# Fitting a Nanobody to a Greasy, Charge-Rimmed Patch on a STAS Domain

Some protein surfaces offer a binder an obvious handle. This one offers a compromise: a greasy patch of helix and strand, ringed by acidic and basic residues. A binder must bury oily side chains against the patch without stranding its own charges or forcing in more bulk than the surface can take.

The target is a STAS domain-containing protein from Propionispora, and the binder is a nanobody. Each structure here is a computer model, and each verdict on binding comes from a predicted interface score, not an experiment.

Target sequence: MSIWSKLDFRQVTITVSGEMFAEHVDMLKHNLLDRLQYGYHRVLLDMNSVREFPVSLIAVLAELRQRFAKHGGELVIDYQNGMIREWDS

Starting nanobody: QVQLVESGGGLVQAGGSLRLSCVVSGSISSSNAMGWYRQAPGKQRELVAAILDGSLTAYVDSVKGRFTISKDNAKKTVYLQMNSLKPEDTADYFCNLNSGVSSSSTVWGQGTQVTVSS

Structure prediction before any mutation:
């Protein structure tokens, strides 16, 4: 698994590729929480090159989106050339 | 307050199919992650399928290719289409709304029983 990042106009783009396993999900979670702690409240997570990931990633991504939103920021997940939207309430 | 109502379970022969429904009522968080869990007698509850926003889906290996999770945002309903059912799929099935980190508001419904006979 490879993780790359780019900083552009107070937005961080994190690109993940390859196959993700449980330990990679934990590493990604901590990486994103560190970004939030250091004031990077707008993050684009590019998952378009991820081939497979464990079911636990879904819960982690949902948790992280809530944490970013609580800080007035946004975690945007880009997968299969579409951005994932909030569910209609 | 949020309520989850599972339905669609029943008795089915091995190789058969069932479609479970989970209707969400009340206010929900900005998180849109939903999951189906199952619990067989004497076993721990396990997550078997999850969906975020209707497009990002994942499954445990034992159900891949047989189960499909989907959702209908207009109806606030999450589905689990279960095909090629096996006796080992026998369990109570629960849906859960992921409310995020540190939340004590994790919500469980009553579940719906699926029994697969050989």
């Amino acid at each position: 698994m490879s993780i790359w990042s780019k900083l552009d106009f107070r937005q961080v783009t994190i690109t993940v590729s390859g196959e993700m396993f449980a330990e990679h999900v934990d590493m990604l979670k901590h990486n994103l929480l560190d970004r939030l702690q250091y004031g990077y409240h707008r993050v684009l997570l590019d998952m378009n090159s991820v081939r497979e990931f464990p079911v636990s990633l879904i819960a982690v991504l949902a948790e992280l989106r809530q944490r970013f939103a609580k800080h007035g920021g946004e975690l945007v997940i880009d997968y299969q050339n579409g951005m994932i939207r909030e569910w209609d309430s | 307050q949020v309520q989850l109502v599972e339905s669609g379970g029943g008795l089915v022969q091995a190789g058969g199919s069932l479609r479970l429904s989970c209707v969400v009522s009340g206010s929900i968080s900005s998180s849109n992650a939903m999951g189906w869990y199952r619990q067989a007698p004497g076993k721990q509850r396990e997550l078997v399928a999850a969906i975020l926003d209707g497009s990002l889906t994942a499954y445990v290996d034992s159900v891949k290719g047989r189960f499909t999770i989907s959702k209908d945002n207009a109806k606030k309903t999450v589905y689990l289409q279960m095909n090629s059912l096996k006796p080992e799929d026998t369990a109570d099935y629960f849906c859960n709304l992921n409310s995020g980190v540190s939340s004590s508001s994790t919500v469980w419904g009553q579940g719906t029983q699926v029994t697969v006979s050989s």

Residues are numbered sequentially along each chain as shown, not by an antibody scheme. On the target, I58, L61 and A62 lie on a helix, with I77, Y79 and I84 on neighboring strands. F53 and W87 sit in loops at the edges, and E52, E63, R65 and R85 supply charge.

The starting nanobody leans on its second CDR. Its L56 rests against F53, I58, Y79 and I84, while A50 and A58 fill tighter spots near I58, F53 and V55. Its D53 forms a salt bridge with R65, its K64 another with E52, and its I28 covers W87. Each trial below changes the incumbent, the best-ranked design so far.

## Trial 1: T57→I + V101→A

Binding with T57→I + V101→A is predicted to hold, so the incumbent stays. In CDR2, T57 only grazes the target's F53, and I57 adds no more than a light touch on I58. In CDR3, V101 sits loosely by E63 and Q66, and the smaller A101 keeps only Q66. Neither position carries much contact before or after, which probably explains the small effect.

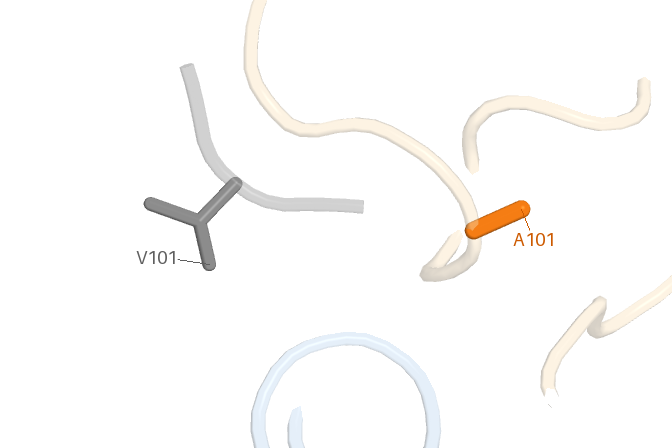
Close-up of V101→A with the old side chain in gray and the new one in orange; target residues are blue in these views, but none is close enough to be drawn here. Throughout, dashed lines are the polar contacts of just the one model drawn; the description keeps to bonds found in a majority of the models.

## Trial 2: L52→Q + V101→Y

Think of L52→Q + V101→Y as a predicted downgrade to binding; the incumbent stays. The CDR2 residue L52 lightly touches a broad set of target residues: I58, L61, A62, R65, I77 and I84. The model offers no trustworthy placement for the variant, so its new contacts can't be read. Putting a polar Q52 beside so many oily side chains is a plausible cost, but Y101 changes too, and the trial can't separate them.

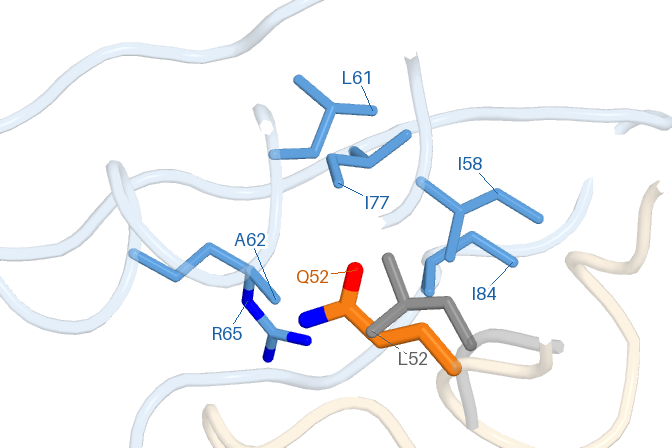
Close-up of L52→Q near the target's I58, L61, A62, R65, I77 and I84.

## Trial 3: L56→D

Flag L56→D as probably much looser than the incumbent, which remains in place. L56, in CDR2, packs against the target's F53, I58, Y79 and I84. D56 brings a negative charge to that greasy setting, and the variant's pose is too uncertain to interpret. The likely reason is the price of burying a charge among nonpolar neighbors.

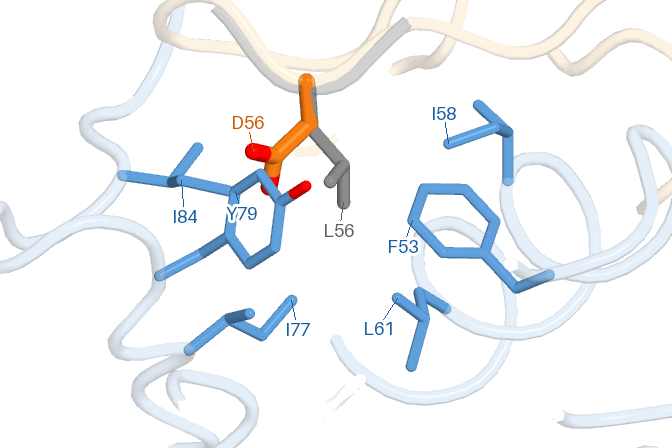
Close-up of L56→D, laid onto the earlier design's pose, near the target's F53, I58, L61, I77, Y79 and I84.

## Trial 4: N98→V

Under N98→V, the interface with the target is predicted to become stronger, and the variant becomes the incumbent. In CDR3, N98 makes only light contact with the target's A59 and A62. V98 packs firmly on A59, and the binder's L52 now also rests against R65. An oily side chain probably suits this alanine-lined stretch of helix better than a polar amide.

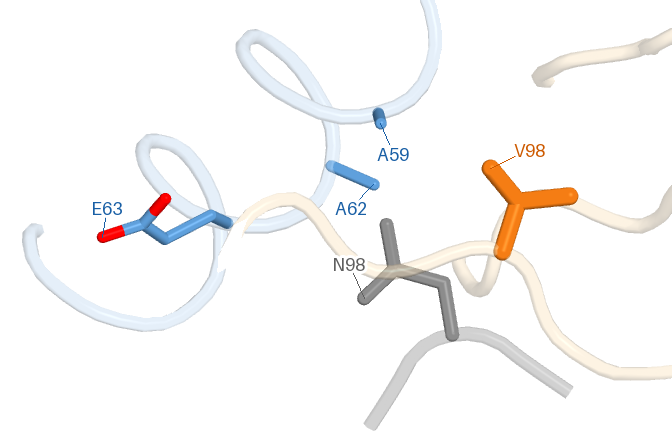
Close-up of N98→V near the target's A59, A62 and E63.

## Trial 5: D53→S + V98→D + T106→S

With D53→S + V98→D + T106→S in place, predicted binding to the target is weaker than for the incumbent, which is kept. In CDR2, S53 gives up D53's salt bridge with R65 and keeps only a light touch on I84. In CDR3, D98 trades V98's firm packing on A59 for loose contact with A59 and A62. Residue 106 has no steady contact either way. Both contact losses could contribute, but they arrive together.

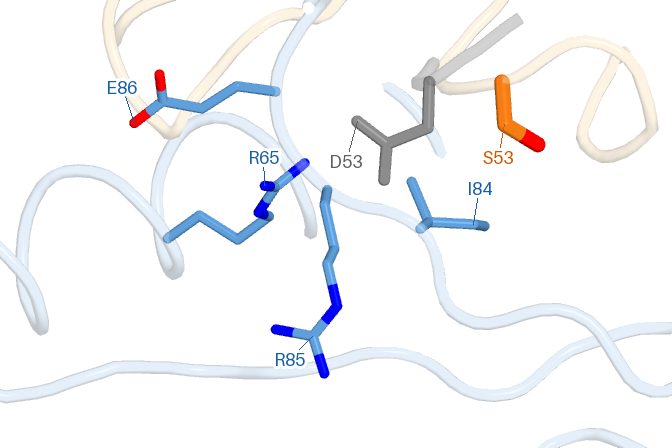
Close-up of D53→S near the target's R65, I84, R85 and E86.

## Trial 6: A50→W + V101→R

The model says A50→W + V101→R greatly weakens the interface with the target, so the incumbent stands. A50 is a small CDR2 residue resting on I58, while V101 in CDR3 packs on E63. The variant has no dependable pose. The bulk of W50 may be too much for a spot that alanine fills, though the contribution of R101 is not isolated.

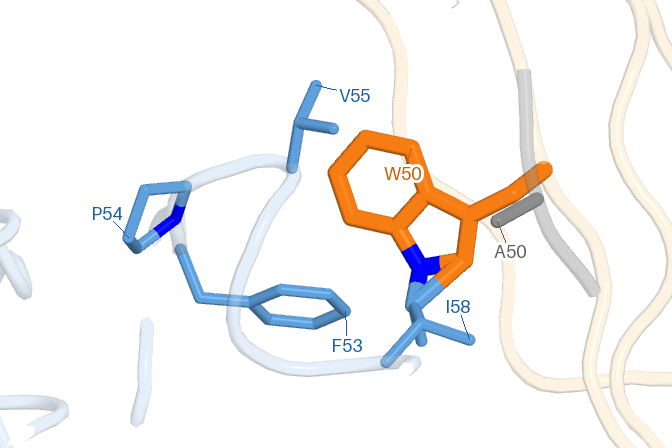
Close-up of A50→W near the target's F53, P54, V55 and I58.

## Trial 7: S31→I

Binding with S31→I holds, according to the prediction, and the incumbent is unchanged. S31, in CDR1, lightly touches the target's R65 and E86; I31 lightly touches Q66 instead. The binder's L52 also loses its packing on R65. The new side chain is oilier but finds no firm partner in this pose, a likely reason for the flat result.

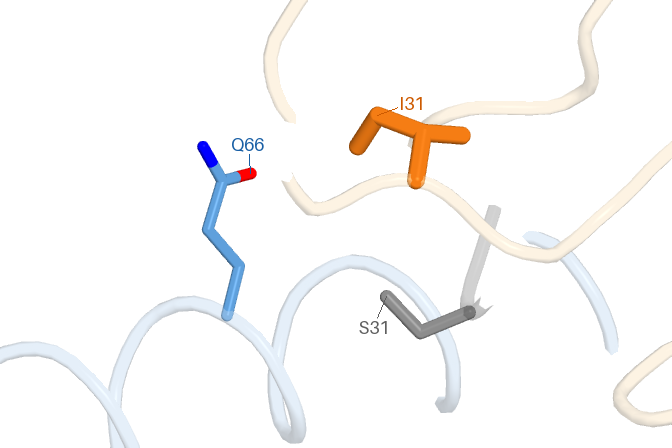
Close-up of S31→I near the target's Q66, with the old binder laid onto the new pose.

## Trial 8: L56→M

Think of L56→M as a predicted upgrade to binding, and as the new incumbent. L56 packs on the target's F53, I58 and Y79. M56 keeps all three and adds M47, L57 and L61. Elsewhere, the binder's L52 loses R65, and its D61 no longer sits near the like-charged E52. Methionine's long, nonpolar chain probably lets it touch more of the greasy patch.

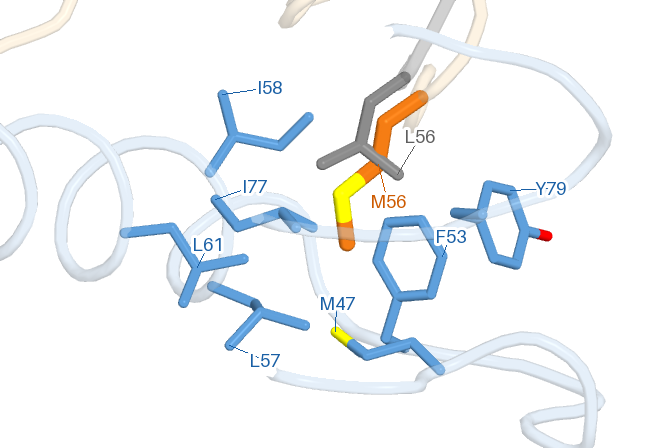
Close-up of L56→M near the target's M47, F53, L57, I58, L61, I77 and Y79.

## Trial 9: A58→I

Flag A58→I as probably far looser than the incumbent, which stays. A58, at the end of CDR2, packs on the target's F53 and V55. I58 is just as nonpolar but larger, and the model can't place the variant reliably. Since oiliness is preserved, size is the likelier problem.

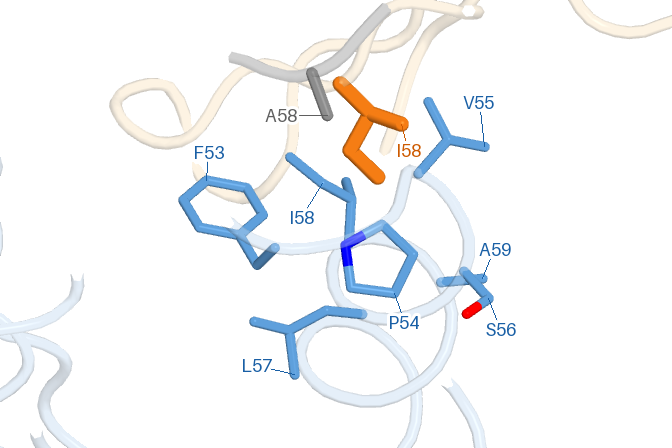
Close-up of A58→I, laid onto the earlier design's pose, near the target's F53, P54, V55, S56, L57, I58 and A59.

## Trial 10: S55→R + Y59→V

Under S55→R + Y59→V, the interface with the target is expected to become stronger, and this pair is carried forward. In CDR2, S55 lightly touches Y79, Q80 and G82; the longer R55 also reaches N81 and M83. Residue 59 grazes V55 before and after. Nearby, the binder's L52 and M56 both gain packing on I84, while L52 gives up I58. R55's reach may help, but the pair is not separated.

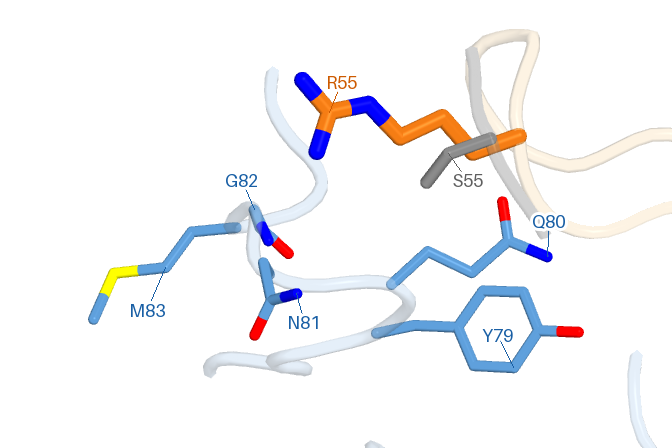
Close-up of S55→R near the target's Y79, Q80, N81, G82 and M83.

## Trial 11: S31→I

With S31→I in place, now on a different background, predicted binding is about the same as for the incumbent, which remains. S31 lightly touches the target's A62 and Q66, whereas I31 turns up near E86 and W87. It is close to an aromatic partner but doesn't settle firmly against it, which may be why little changes.

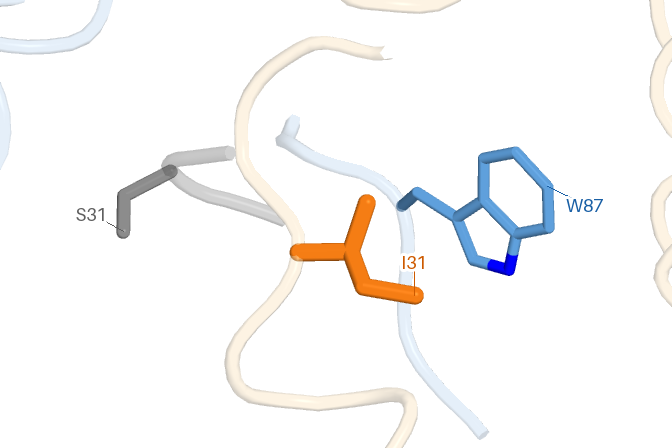
Close-up of S31→I near the target's W87, with the old binder laid onto the new pose.

## Trial 12: I28→V + S30→F + S99→N

The model says I28→V + S30→F + S99→N leaves the interface with the target intact, without displacing the incumbent. In CDR1, V28 loses I28's packing on W87 and only grazes S89, while F30 gains packing on A69 and E86. In CDR3, N99 extends S99's light touch on Q66 to A62 and E63. The gains and losses may roughly cancel.

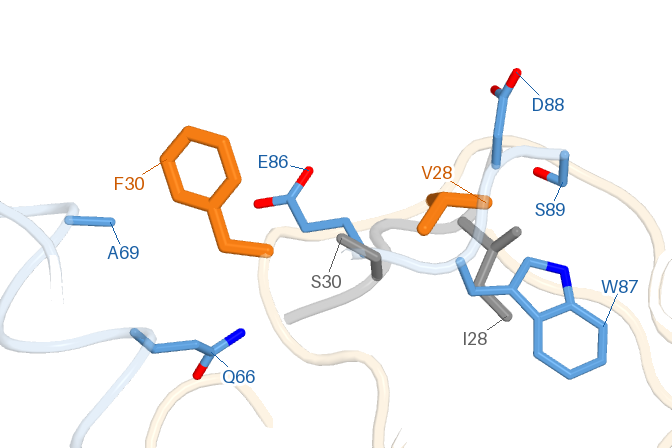
Close-up of I28→V and S30→F near the target's Q66, A69, E86, W87, D88 and S89, with the old binder laid onto the new pose.

## Trial 13: A50→Y + L52→W + D53→E

Binding with A50→Y + L52→W + D53→E worsens sharply in the prediction, and the incumbent stays. All three sit in CDR2: A50 packs on I58, L52 on I84, and D53 pairs with R65 while hydrogen-bonding to the backbone of R85. No reliable pose emerges for the variant. E53 keeps the negative charge, so the added bulk is a likelier cause, though no single change can be blamed.

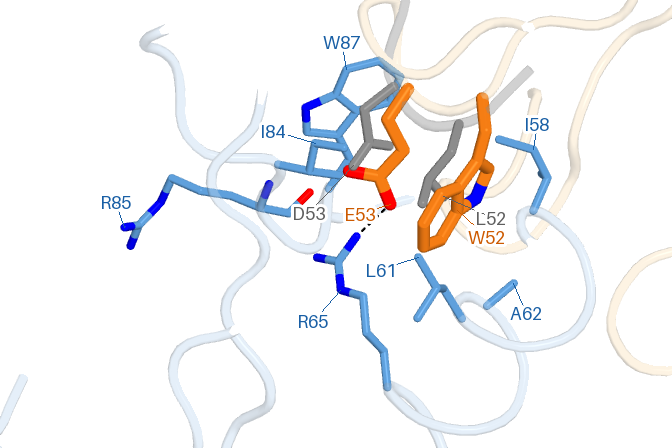
Close-up of L52→W and D53→E near the target's I58, L61, A62, R65, I84, R85 and W87.

## Trial 14: S31→I + D53→S + S102→L

Think of S31→I + D53→S + S102→L as a predicted upgrade to binding; the trio becomes the incumbent. S53 loses D53's salt bridge with R65 and its hydrogen bond to R85, but still packs on I84. I31 now packs on W87, as does the binder's I51, while N32 and L52 gain A62. Residue 102 has no steady contact before or after. Added nonpolar packing may outweigh the lost polar links, but the credit belongs to the set.

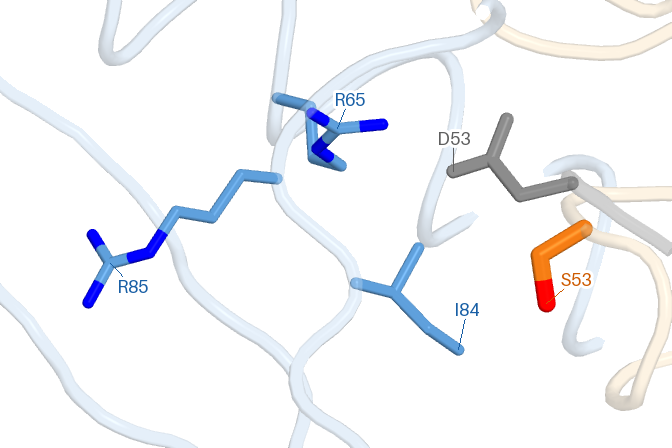
Close-up of D53→S near the target's R65, I84 and R85.

## Trial 15: M56→L

Flag M56→L as probably looser than the incumbent, which is retained. L56 gains the target's I58 and I77 but loses M47, L57 and L61. Around it, the binder's I51 and K71 lose their links to W87, and L52 swaps L61 for R65. The shorter side chain probably covers the patch less fully.

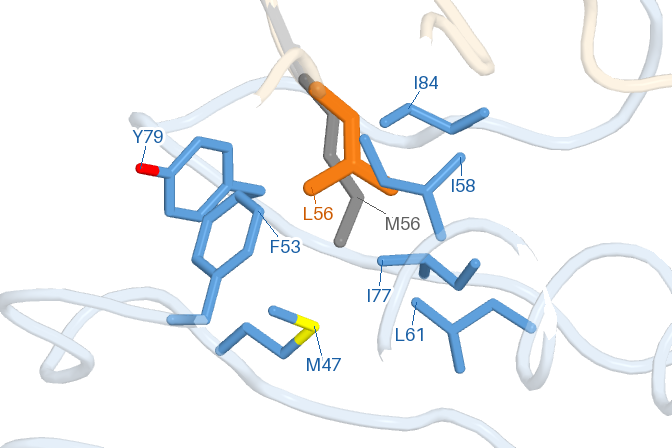
Close-up of M56→L near the target's M47, F53, I58, L61, I77, Y79 and I84.

## Trial 16: R55→S + V101→Y

Under R55→S + V101→Y, the interface with the target is predicted to become weaker, and the incumbent stays. S55 keeps only light contact with Y79 and Q80, losing R55's firmer hold there and on G82. Y101 gains packing on E63, Q66, R67 and K70, and the backbones of Y101 and L102 both hydrogen-bond to Q66. K71 loses its hydrogen bond to W87's backbone. The CDR3 gains don't explain the decline; the losses around R55 and K71 might.

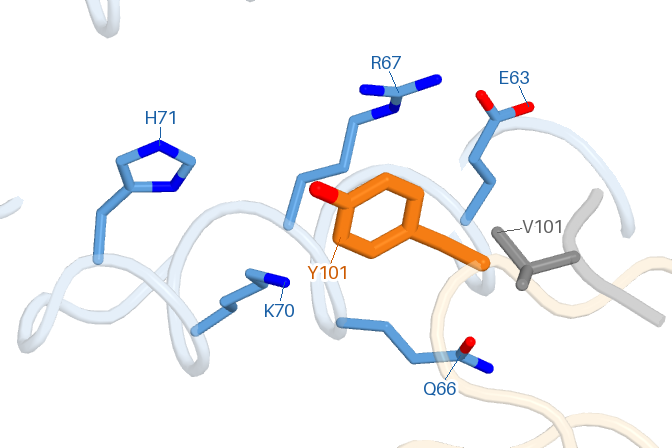
Close-up of V101→Y near the target's E63, Q66, R67, K70 and H71.

## Trial 17: S53→P

With S53→P in place, predicted binding to the target is weaker than for the incumbent, which holds its position. P53 keeps I84 and adds E86 and W87, and M56 gains I58. Meanwhile, the binder's R55 loses its packing on Q80 and G82. That loss is a possible clue, but the contacts alone don't settle the matter.

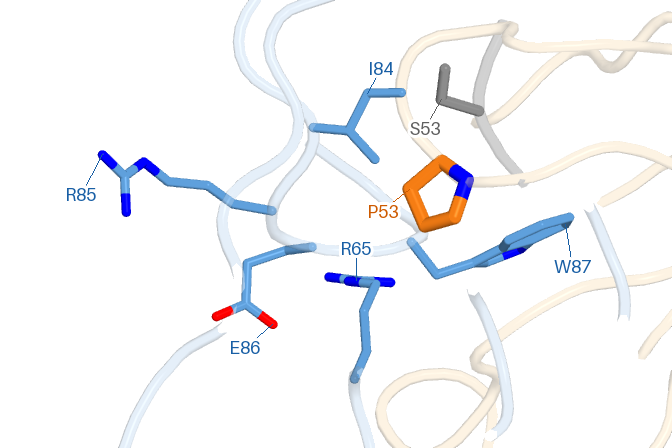
Close-up of S53→P near the target's R65, I84, R85, E86 and W87.

## Trial 18: I51→V + L52→F + R55→M

The model says I51→V + L52→F + R55→M weakens the interface with the target severely, so the incumbent is kept. V51 loses I51's packing on W87, as do the unchanged I31 and M34. F52 packs more widely, adding I58, R65 and I77, while M55 gains I84 but loses Y79 and Q80. The smaller V51 may loosen the group around W87, though the three changes can't be separated.

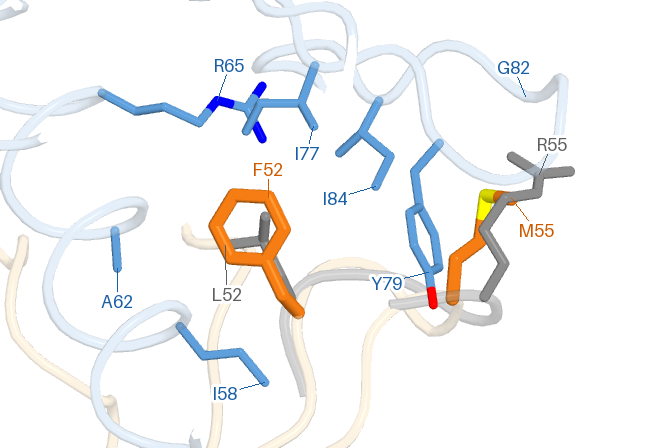
Close-up of L52→F and R55→M near the target's I58, A62, R65, I77, Y79, G82 and I84.

## The final design

The best design overall is the one from trial 14, predicted to bind far better than the start. It carries S31→I, D53→S, S55→R, L56→M, Y59→V, N98→V and S102→L.

Final nanobody: QVQLVESGGGLVQAGGSLRLSCVVSGSISSINAMGWYRQAPGKQRELVAAILSGRMTAVVDSVKGRFTISKDNAKKTVYLQMNSLKPEDTADYFCNLVSGVLSSSTVWGQGTQVTVSS

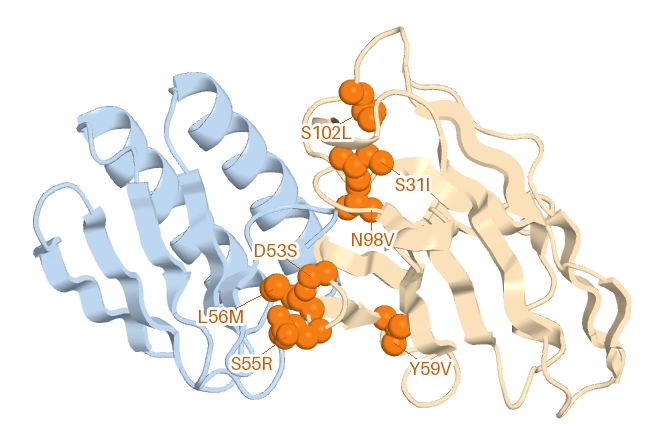
The whole final complex, with the target in pale blue, the binder in pale orange, and the side chains that differ from the start as orange spheres.

## What this target wants from a binder

The predictions favor a long, flexible, nonpolar side chain at binder position 56, facing F53, L57, L61, Y79 and I84. Methionine beats leucine in both directions, and aspartate fares far worse. Position 98 favors valine over asparagine against A59; aspartate there appears only in a weaker set.

Keep position 58 small: alanine suits F53 and V55, while isoleucine is heavily penalized. Alanine also looks sensible at position 50, against I58, although tryptophan and tyrosine were tried only alongside other changes. Leucine at position 52 is the safest choice on similar, unisolated evidence.

Arginine at position 55 is promising along Y79, Q80 and G82, but it was never tested alone. At position 53, serine works within the best set but also appears in a weaker one, and proline is disfavored. Isoleucine at position 31 is neutral by itself and seems useful only in company, where it joins I51 and M34 on W87.

Above all, the predictions advise against burying charge in the greasy center, crowding the alanine positions, or assuming that more contacts mean tighter binding.